The surface covered by this minibinder of 84 residues is a mostly polar patch of helix and loop. Tyrosines offer broad aromatic faces, amides and threonines offer hydrogen bonds, and acidic and basic side chains sit close together. It belongs to the phage PhiH1 repressor protein from Haloarcula, shown here as a sequence that may be only one domain.

Target sequence: MAVEPPDELKLTETDFLILSVLRDGRNIPANIALDIDRARNYINQRMPYLLDYGLVEKIGPYEDSGLYELTERGRLAYEHRAEYHHDGVDFDELLDELVDED

Starting binder: NLLPPGRPPYEAFGSFVEDPGPEEQGRALLRYLREQGLDLTDPENQAAARDIARDIEADLRARGDPRADEARRQMEALIARARQ

Modelled complex:
């Protein structure tokens, strides 16, 4: 069977660790990598996906500042992370519903 | 840049249809990295590959797959062999 590249939200443990650091405030990938004991280039590789999922956003007056912070959706993703692997849960839809309630 | 812009190697973390076994996930990871042109003799790329393997292990464990440790060992071995 063919595996189709997903547009759907797929998160890793590293992604949730990134979100956890950003809950403490805006930060840069190099600092995040040190805090969670992950390779800096892996963090840099994950950030575009987190941006694409709408969980983080870049901050500052120019595009390559390197500074990130959580969106509302990203904060909710971390808060509800225990439900990510629950059977019958569509995490993307769950986040959409939670954002609408806030 | 470990990976070019685009989606992560979702086959390495599971599939939309059927989960491959841990050994197949490891081979899929290395195939994906090779297709993206990553030089695995570079220590930074090796470190990133090991972090990806750690994430695959964590996902398998969260799903209750008893082969999480074996998958990690197989991926580490493949990464080490690719260094040569």
């Amino acid at each position: 069977m063919a595996v189709e590249p997903p547009d759907e939200l797929k998160l890793t443990e590293t992604d949730f660790l990134i979100l956890s650091v950003l809950r403490d405030g805006r930060n840069i990938p190099a600092n995040i990598a040190l805090d969670i004991d992950r390779a800096r280039n892996y963090i840099n590789q994950r950030m575009p996906y987190l941006l694409d999922y709408g969980l983080v956003e870049k901050i500052g007056p120019y595009e390559d500042s390197g500074l990130y912070e959580l969106t509302e959706r990203g904060r909710l993703a971390y808060e509800h992370r225990a439900e990510y692997h629950h059977d019958g849960v569509d995490f993307d839809e769950l986040l959409d519903e939670l954002v609408d309630e806030d | 840049n470990l990976l070019p812009p685009g989606r992560p190697p979702y086959e390495a973390f599971g599939s939309f249809v059927e989960d491959p076994g841990p050994e197949e996930q490891g081979r899929a990871l290395l195939r994906y990295l090779r297709e993206q042109g990553l030089d695995l003799t570079d220590p930074e790329n090796q470190a990133a590959a090991r972090d990806i393997a750690r994430d695959i292990e964590a996902d398998l464990r969260a799903r209750g797959d008893p082969r999480a440790d074996e998958a990690r060992r197989q991926m580490e071995a493949l990464i080490a062999r690719a260094r040569q």

Every structure and every verdict below was computed, not measured, so whether any of these designs really binds is unknown.

In the starting model, the binder's third helix does most of the work. Its Asp51 lay against the target's Arg38 and Tyr42 and hydrogen-bonded to the backbone of Ala39. Its Asp55 hydrogen-bonded to the target's Thr12, Thr14 and Tyr42, despite the like charge of nearby Glu13. Binder Asn45 reached target Asn41, and Ala62 rested on His85. The binder's N-terminal loop lay near target Tyr49. Each candidate below edits the template, meaning the best design so far.

## Candidate 1: Tyr10→Phe/Ile52→Val

Binder Tyr10, in the first helix, lay against the target's Lys10, while Ile52, in the third, lay against Tyr42. The edits removed a hydroxyl from one and trimmed the other. The calculation neither favored nor disfavored the pair, and the template stayed as it was. The binder shifted in the model: Phe10 now met Tyr42 and Gln45, Val52 kept Tyr42, and the backbone hydrogen bonds from binder Gly6 and Arg7 to Tyr49 disappeared. Gains and losses may have offset each other, since both new side chains still offered nonpolar surface.

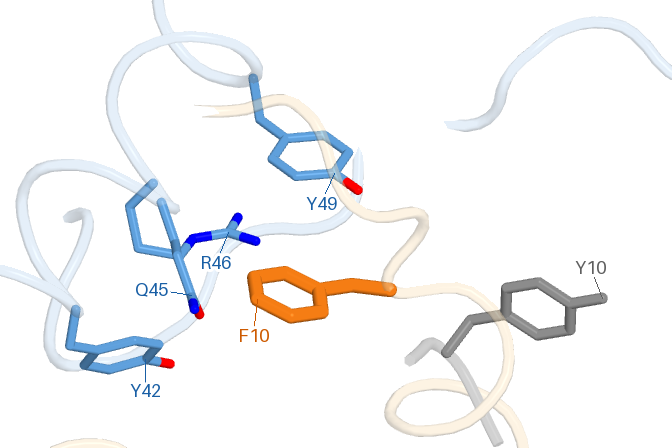
Binder Tyr10→Phe near target Tyr42, Gln45, Arg46 and Tyr49, with the old side chain gray, the new one orange and the target's residues blue. These views use one predicted model apiece and draw its polar contacts as dashes; some don't hold up in repeat predictions, and the text doesn't count them.

## Candidate 2: Pro8→Ser/Ala47→Lys

Pro8, in the binder's loop, rested on target Tyr49; Ala47, in the third helix, only grazed Ala39. This candidate was superior by the score, and both edits were carried into the template. Lys47 formed a salt bridge with target Asp37, hydrogen-bonded to its backbone and lay along Arg38 and Ala39. Ser8 made only slight contact with Lys10, and the whole binder shifted. A positive side chain plausibly suits acidic Asp37, but the two edits arrived together and the credit cannot be divided.

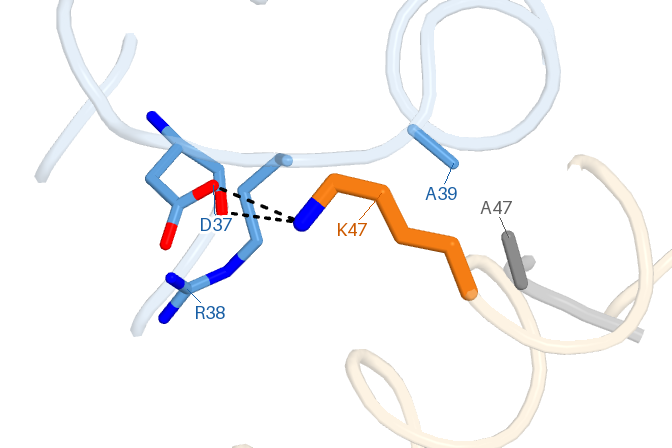
Binder Ala47→Lys beside target Asp37, Arg38 and Ala39.

## Candidate 3: Lys47→Asn/Ala58→Leu

The template's Lys47 held the contacts with Asp37, Arg38 and Ala39 just described, and Ala58, farther along the same helix, lay against target Glu13. By the score this candidate was inferior, so Lys47 and Ala58 were kept. Asn47 merely brushed Ala39, while Leu58 still met Glu13. The binder also moved, and Leu2 lost its contacts with Asn41, Tyr42 and Gln45. Asparagine carries no charge to pair with Asp37, which may have contributed, though the effect of Leu58 cannot be separated.

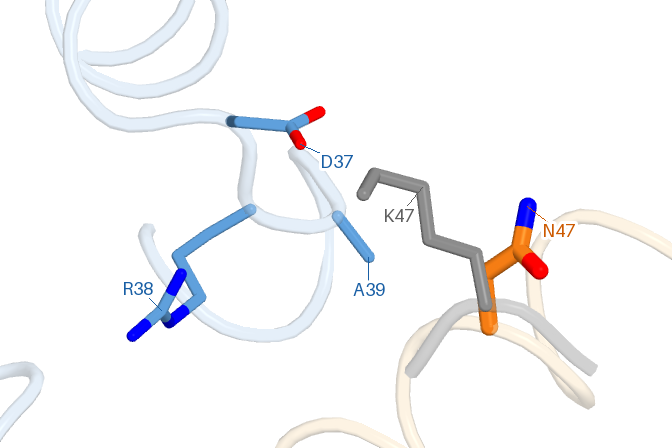
Binder Lys47→Asn beside target Asp37, Arg38 and Ala39.

## Candidate 4: Leu38→Phe/Arg81→Ile

Neither Leu38, in a binder loop, nor Arg81, in the fourth helix, had a lasting contact with the target. The calculation favored the pair, and both edits joined the template. Phe38 came just within reach of target Asn41 and Gln45; Ile81 still touched nothing there. In the shifted model, Ser8 rested on Tyr49, Pro9 on Gln45 and Tyr10 on Thr12, while Leu2 gave up its contacts. The larger aromatic ring may have helped at the edge of the interface, but its light contacts do not fully explain the gain, and Ile81 may share in it.

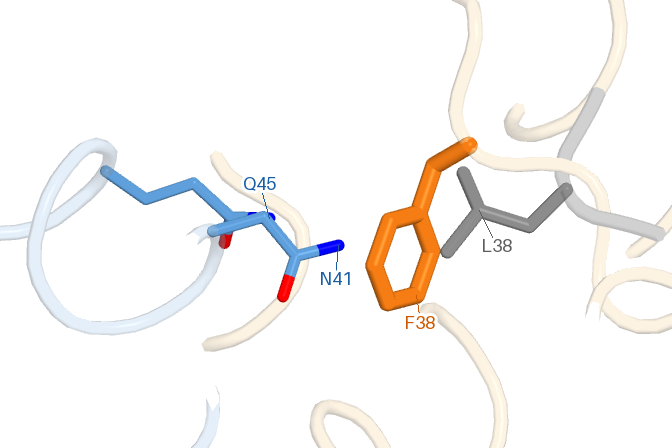
Binder Leu38→Phe near target Asn41 and Gln45.

## Candidate 5: Leu3→Asp/Arg54→Lys

Leu3, in the loop, no longer touched the target. Arg54, in the third helix, lay along target Arg38 in spite of their like charges. The result was level with the template, which did not change. Asp3 made no contact either, and Lys54 remained near Arg38 without resting on it. Elsewhere, Lys47 lost its salt bridge with Asp37. Keeping a positive charge at position 54 may be why so little changed in the score.

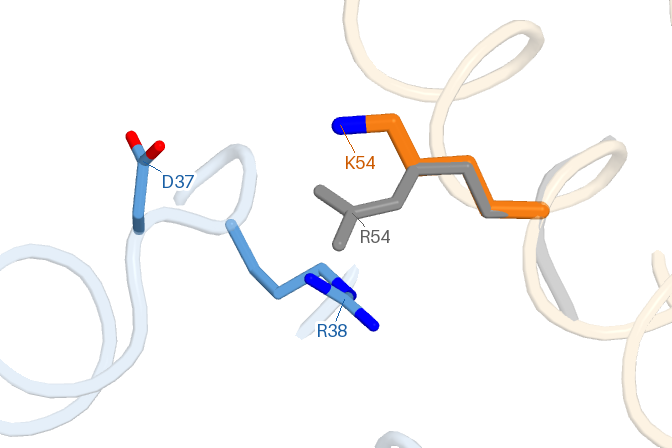
Binder Arg54→Lys near target Asp37 and Arg38.

## Candidate 6: Phe38→Asn/Asp55→Phe

Phe38 made slight contact with Asn41 and Gln45. Asp55 was far more engaged, hydrogen-bonding to target Thr12, Thr14 and Tyr42 and to the backbone of Thr14. The calculation strongly disfavored this candidate, and the template was retained. The model gave no trustworthy placement of the binder, so no new contacts can be read. Phenylalanine cannot form the side-chain hydrogen bonds that aspartate made, a likely part of the problem, although Asn38 was present too.

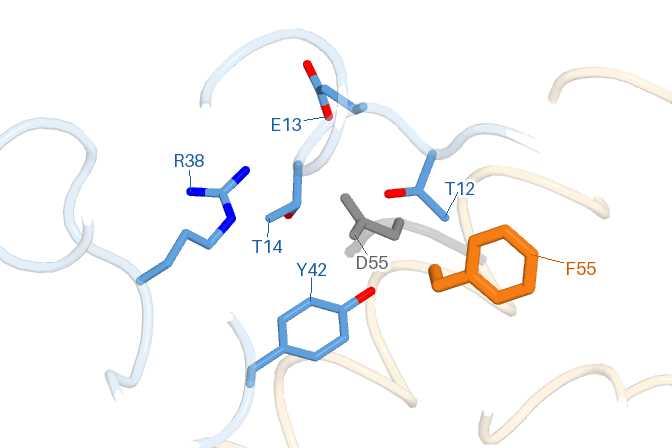
Binder Asp55→Phe, laid onto the earlier design's pose, near target Thr12, Glu13, Thr14, Arg38 and Tyr42.

## Candidate 7: Asn1→Tyr/Asp51→Ile

Asn1, at the start of the binder, touched nothing on the target. Asp51 lay against Arg38 and Tyr42 and hydrogen-bonded to the backbone of Ala39. Far inferior by the score, the candidate was set aside. Its predicted arrangement was too uncertain to show what Tyr1 or Ile51 would touch. Isoleucine has neither the charge to complement Arg38 nor a side-chain group to hydrogen-bond with Ala39, which probably mattered.

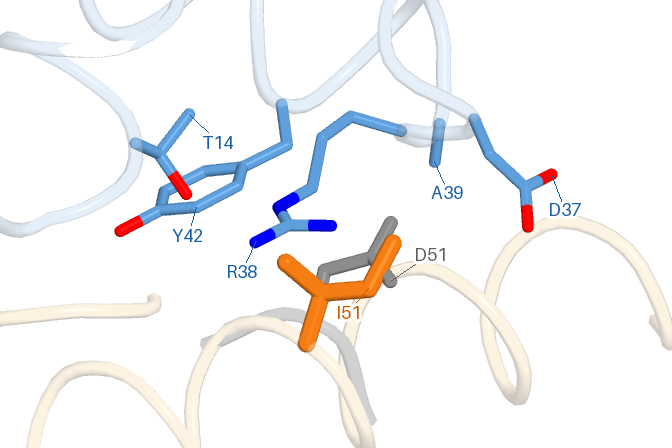
Binder Asp51→Ile near target Thr14, Asp37, Arg38, Ala39 and Tyr42.

## Candidate 8: Phe38→Leu/Lys47→Ala

Here Phe38, lightly touching Asn41 and Gln45, and Lys47, paired with Asp37 and lying on Arg38 and Ala39, were both cut back. The score placed the candidate about even with the template, which therefore stood. Leu38 still grazed Gln45, and Ala47 grazed Ala39. Binder Ala48 now rested on Tyr42, and Arg63 on His85. These new contacts may have compensated for the lost salt bridge, which suggests that it is not indispensable.

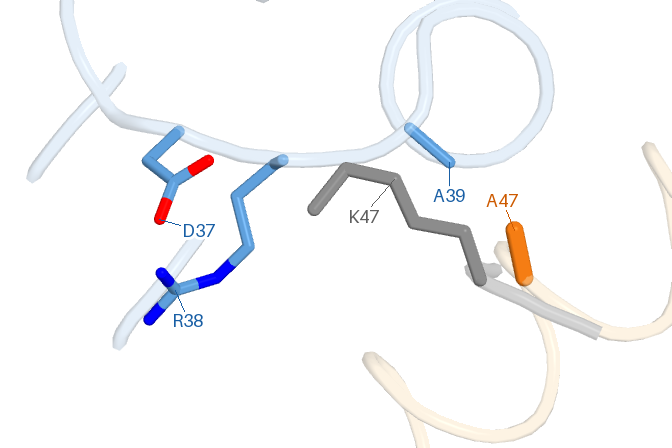
Binder Lys47→Ala beside target Asp37, Arg38 and Ala39.

## Candidate 9: Glu11→Trp/Asp51→Lys

Glu11, in the first helix, skimmed target Pro6 and Tyr49, while Asp51 held its place by Arg38, Ala39 and Tyr42. The pair was strongly disfavored by the calculation and was not adopted. Once more the complex could not be placed with confidence, leaving the new contacts unknown. Lysine at 51 would put a positive charge where an acid had faced Arg38, a plausible source of repulsion, though Trp11 may also have done harm.

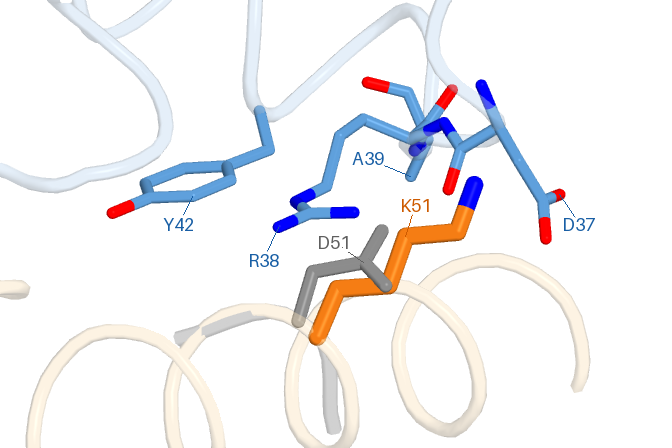
Binder Asp51→Lys, laid onto the earlier design's pose, near target Asp37, Arg38, Ala39 and Tyr42.

## Candidate 10: Phe38→Trp/Ala48→Val

Phe38 touched Asn41 and Gln45 lightly; Ala48, on the third helix, did the same with Ala39, Asn41 and Tyr42. No real difference from the template emerged in the score, so neither edit was kept. Trp38 only brushed Gln45, but Val48 rested firmly on Asn41 and Tyr42. The binder shifted: Asp55 gained a salt bridge with Arg38, while Ser8 lost Tyr49 and Asn45 lost its hydrogen bond to Asn41. Valine's modest extra nonpolar surface seems to have been accommodated, with gains and losses roughly in balance.

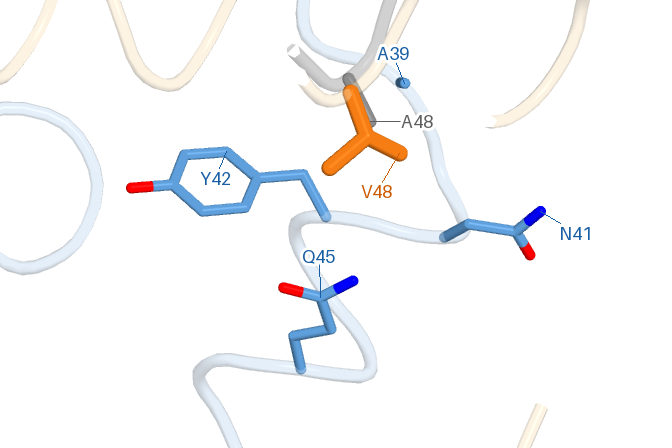
Binder Ala48→Val near target Ala39, Asn41, Tyr42 and Gln45.

## Candidate 11: Phe38→Gln/Asp59→Leu

Besides Phe38 with its light contacts, this candidate edited Asp59, which hydrogen-bonded to target His85 from the third helix. It proved far inferior by the score, and the template was left alone. Gln38 had no lasting contact, and Leu59 barely met His85. The binder moved, and Glu44 gained hydrogen bonds to the backbones of Arg40 and Asn41, evidently without rescuing the score. Leucine's side chain cannot hydrogen-bond to His85, which may explain part of the loss; Gln38 may explain some as well.

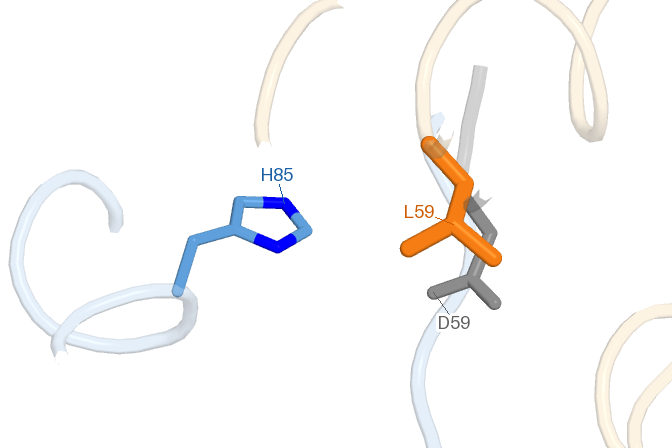
Binder Asp59→Leu beside target His85.

## Candidate 12: Asn45→Asp/Lys47→Arg

Asn45 hydrogen-bonded to target Asn41, and Lys47 again supplied the salt bridge with Asp37 and the contacts with Arg38 and Ala39. The calculation disfavored the two edits together, and both were dropped. Asp45 kept the hydrogen bond to Asn41. Arg47 lay on Ala39 but lost the salt bridge, even though it has the same charge as lysine. That loss alone is a weak explanation, because Ala47 lacked the bridge too and came out level; the contacts leave the cause open.

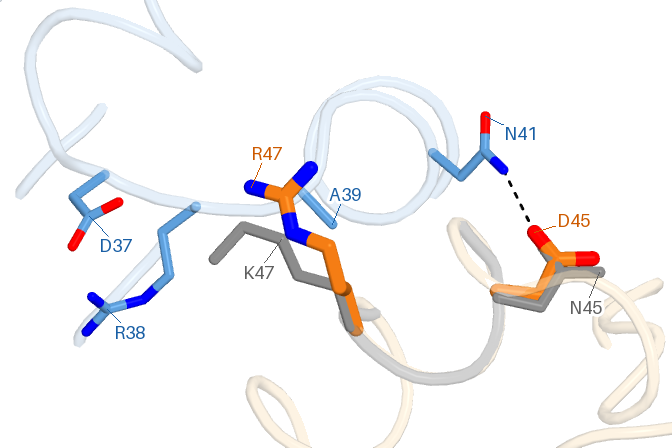
Binder Asn45→Asp and Lys47→Arg near target Asp37, Arg38, Ala39 and Asn41.

## Candidate 13: Phe38→Leu/Asp51→Tyr

Phe38, with its slight hold on Asn41 and Gln45, was edited alongside Asp51, the neighbor of Arg38, Ala39 and Tyr42. By the score the candidate was far inferior, and the template persisted. No reliable arrangement was predicted, so the new contacts cannot be described. Leu38 had been tolerated beside Ala47, which points toward Tyr51 without proving it: tyrosine is bulkier than aspartate and lacks its negative charge.

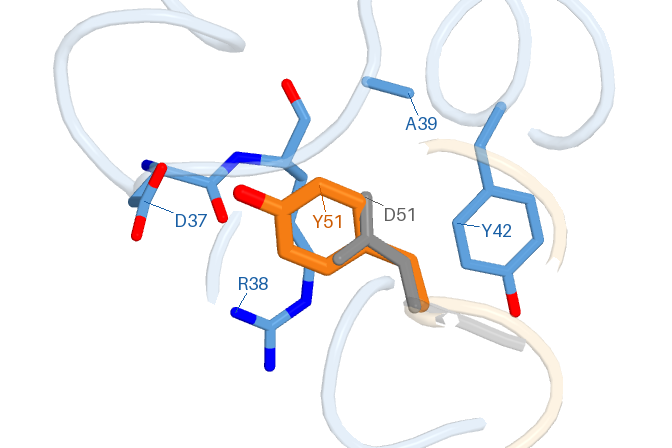
Binder Asp51→Tyr, laid onto the earlier design's pose, near target Asp37, Arg38, Ala39 and Tyr42.

## Candidate 14: Ala49→Val/Ile81→Phe

Ala49, in the third helix, and Ile81, in the fourth, both lacked lasting contact with the target. Even so, the calculation strongly disfavored enlarging them, and neither edit was accepted. Val49 and Phe81 remained out of contact, so the interface does not explain the result. The added bulk may have disturbed the binder itself, but that is only a possibility.

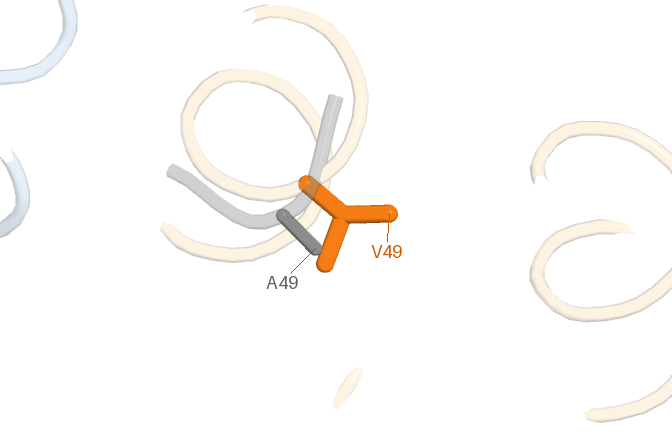
Binder Ala49→Val, with no target residue close enough to be drawn.

## Candidate 15: Pro5→Met/Ile52→Trp

Pro5, in the loop, had no lasting target contact, whereas Ile52 rested on Tyr42. The candidate was inferior by the score and left the template unchanged. Met5 stayed clear of the target, and Trp52 still lay against Tyr42. The listed contacts do not account for the loss; tryptophan's size may have been a poor fit, but Met5 cannot be excluded.

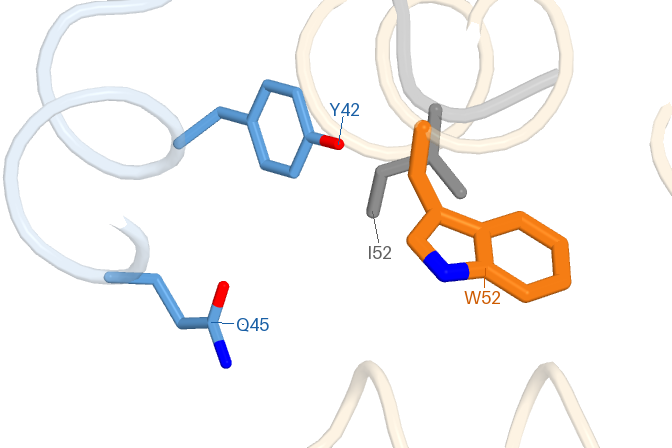
Binder Ile52→Trp near target Tyr42 and Gln45.

## Candidate 16: Ala48→Leu/Asp59→Tyr

Ala48 made light contact with Ala39, Asn41 and Tyr42, and Asp59 hydrogen-bonded to His85. Together the edits were disfavored by the calculation, so the template kept both original residues. Leu48 now rested on Asn41 and Tyr42, and Tyr59 lay against His85 without the former hydrogen bond. The binder shifted, losing contacts from Ser8 to Tyr49 and Pro9 to Gln45. More contact at these two positions did not mean a better score; losing the polar link to His85 may have contributed.

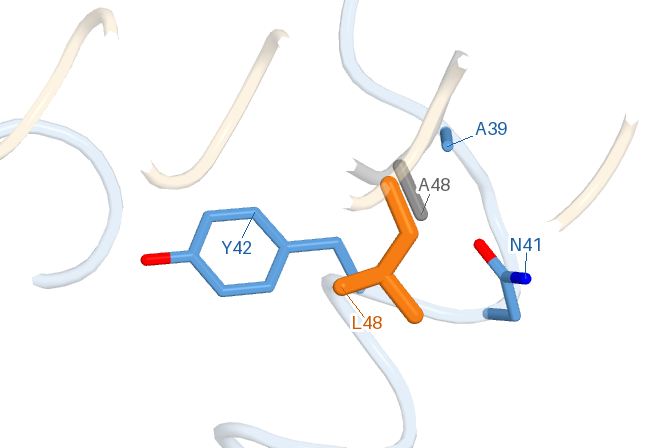
Binder Ala48→Leu near target Ala39, Asn41 and Tyr42.

## The best design and its lessons

The best design overall was candidate 4, which combines Pro8→Ser, Ala47→Lys, Leu38→Phe and Arg81→Ile. It was far superior to the starting design by the score, and its interface was predicted with confidence.

Final binder: NLLPPGRSPYEAFGSFVEDPGPEEQGRALLRYLREQGFDLTDPENQKAARDIARDIEADLRARGDPRADEARRQMEALIAIARQ

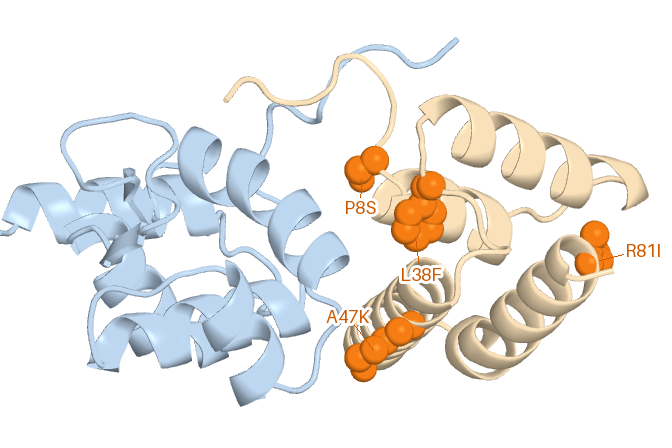
The whole final complex, with the target pale blue, the binder pale orange and the side chains that differ from the start shown as orange spheres.

The predictions favor a third helix that presents acids to this target. Position 51 wants aspartate, close to target Arg38, Tyr42 and the backbone of Ala39: isoleucine, lysine and tyrosine each appeared in a far inferior candidate, though always with a second edit. Aspartate also looks valuable at 55, where it hydrogen-bonds to Thr12, Thr14 and Tyr42, and at 59, where it reaches His85. The evidence there is thinner, again from paired edits.

Between these acids, position 52 suits a medium-sized nonpolar side chain against Tyr42. Isoleucine and valine served about equally, while tryptophan came with a loss. Position 48 accepts alanine or valine; leucine appeared only in an inferior pair. At 54, arginine and lysine were comparable.

Lysine at 47 can pair with Asp37 and arrived with a favored pair, yet alanine was tolerated there, so the salt bridge looks helpful rather than essential. At 38, phenylalanine, leucine and tryptophan all appeared in candidates level with or better than their templates, whereas asparagine and glutamine appeared only in far inferior ones. A nonpolar side chain is the safer choice.

The predictions advise against replacing the acids at 51, 55 and 59 with nonpolar groups, placing a positive charge at 51, or assuming that a larger side chain is better because it touches more. They also urge caution away from the interface: enlarging 49 and 81 together was costly, although neither residue touched the target.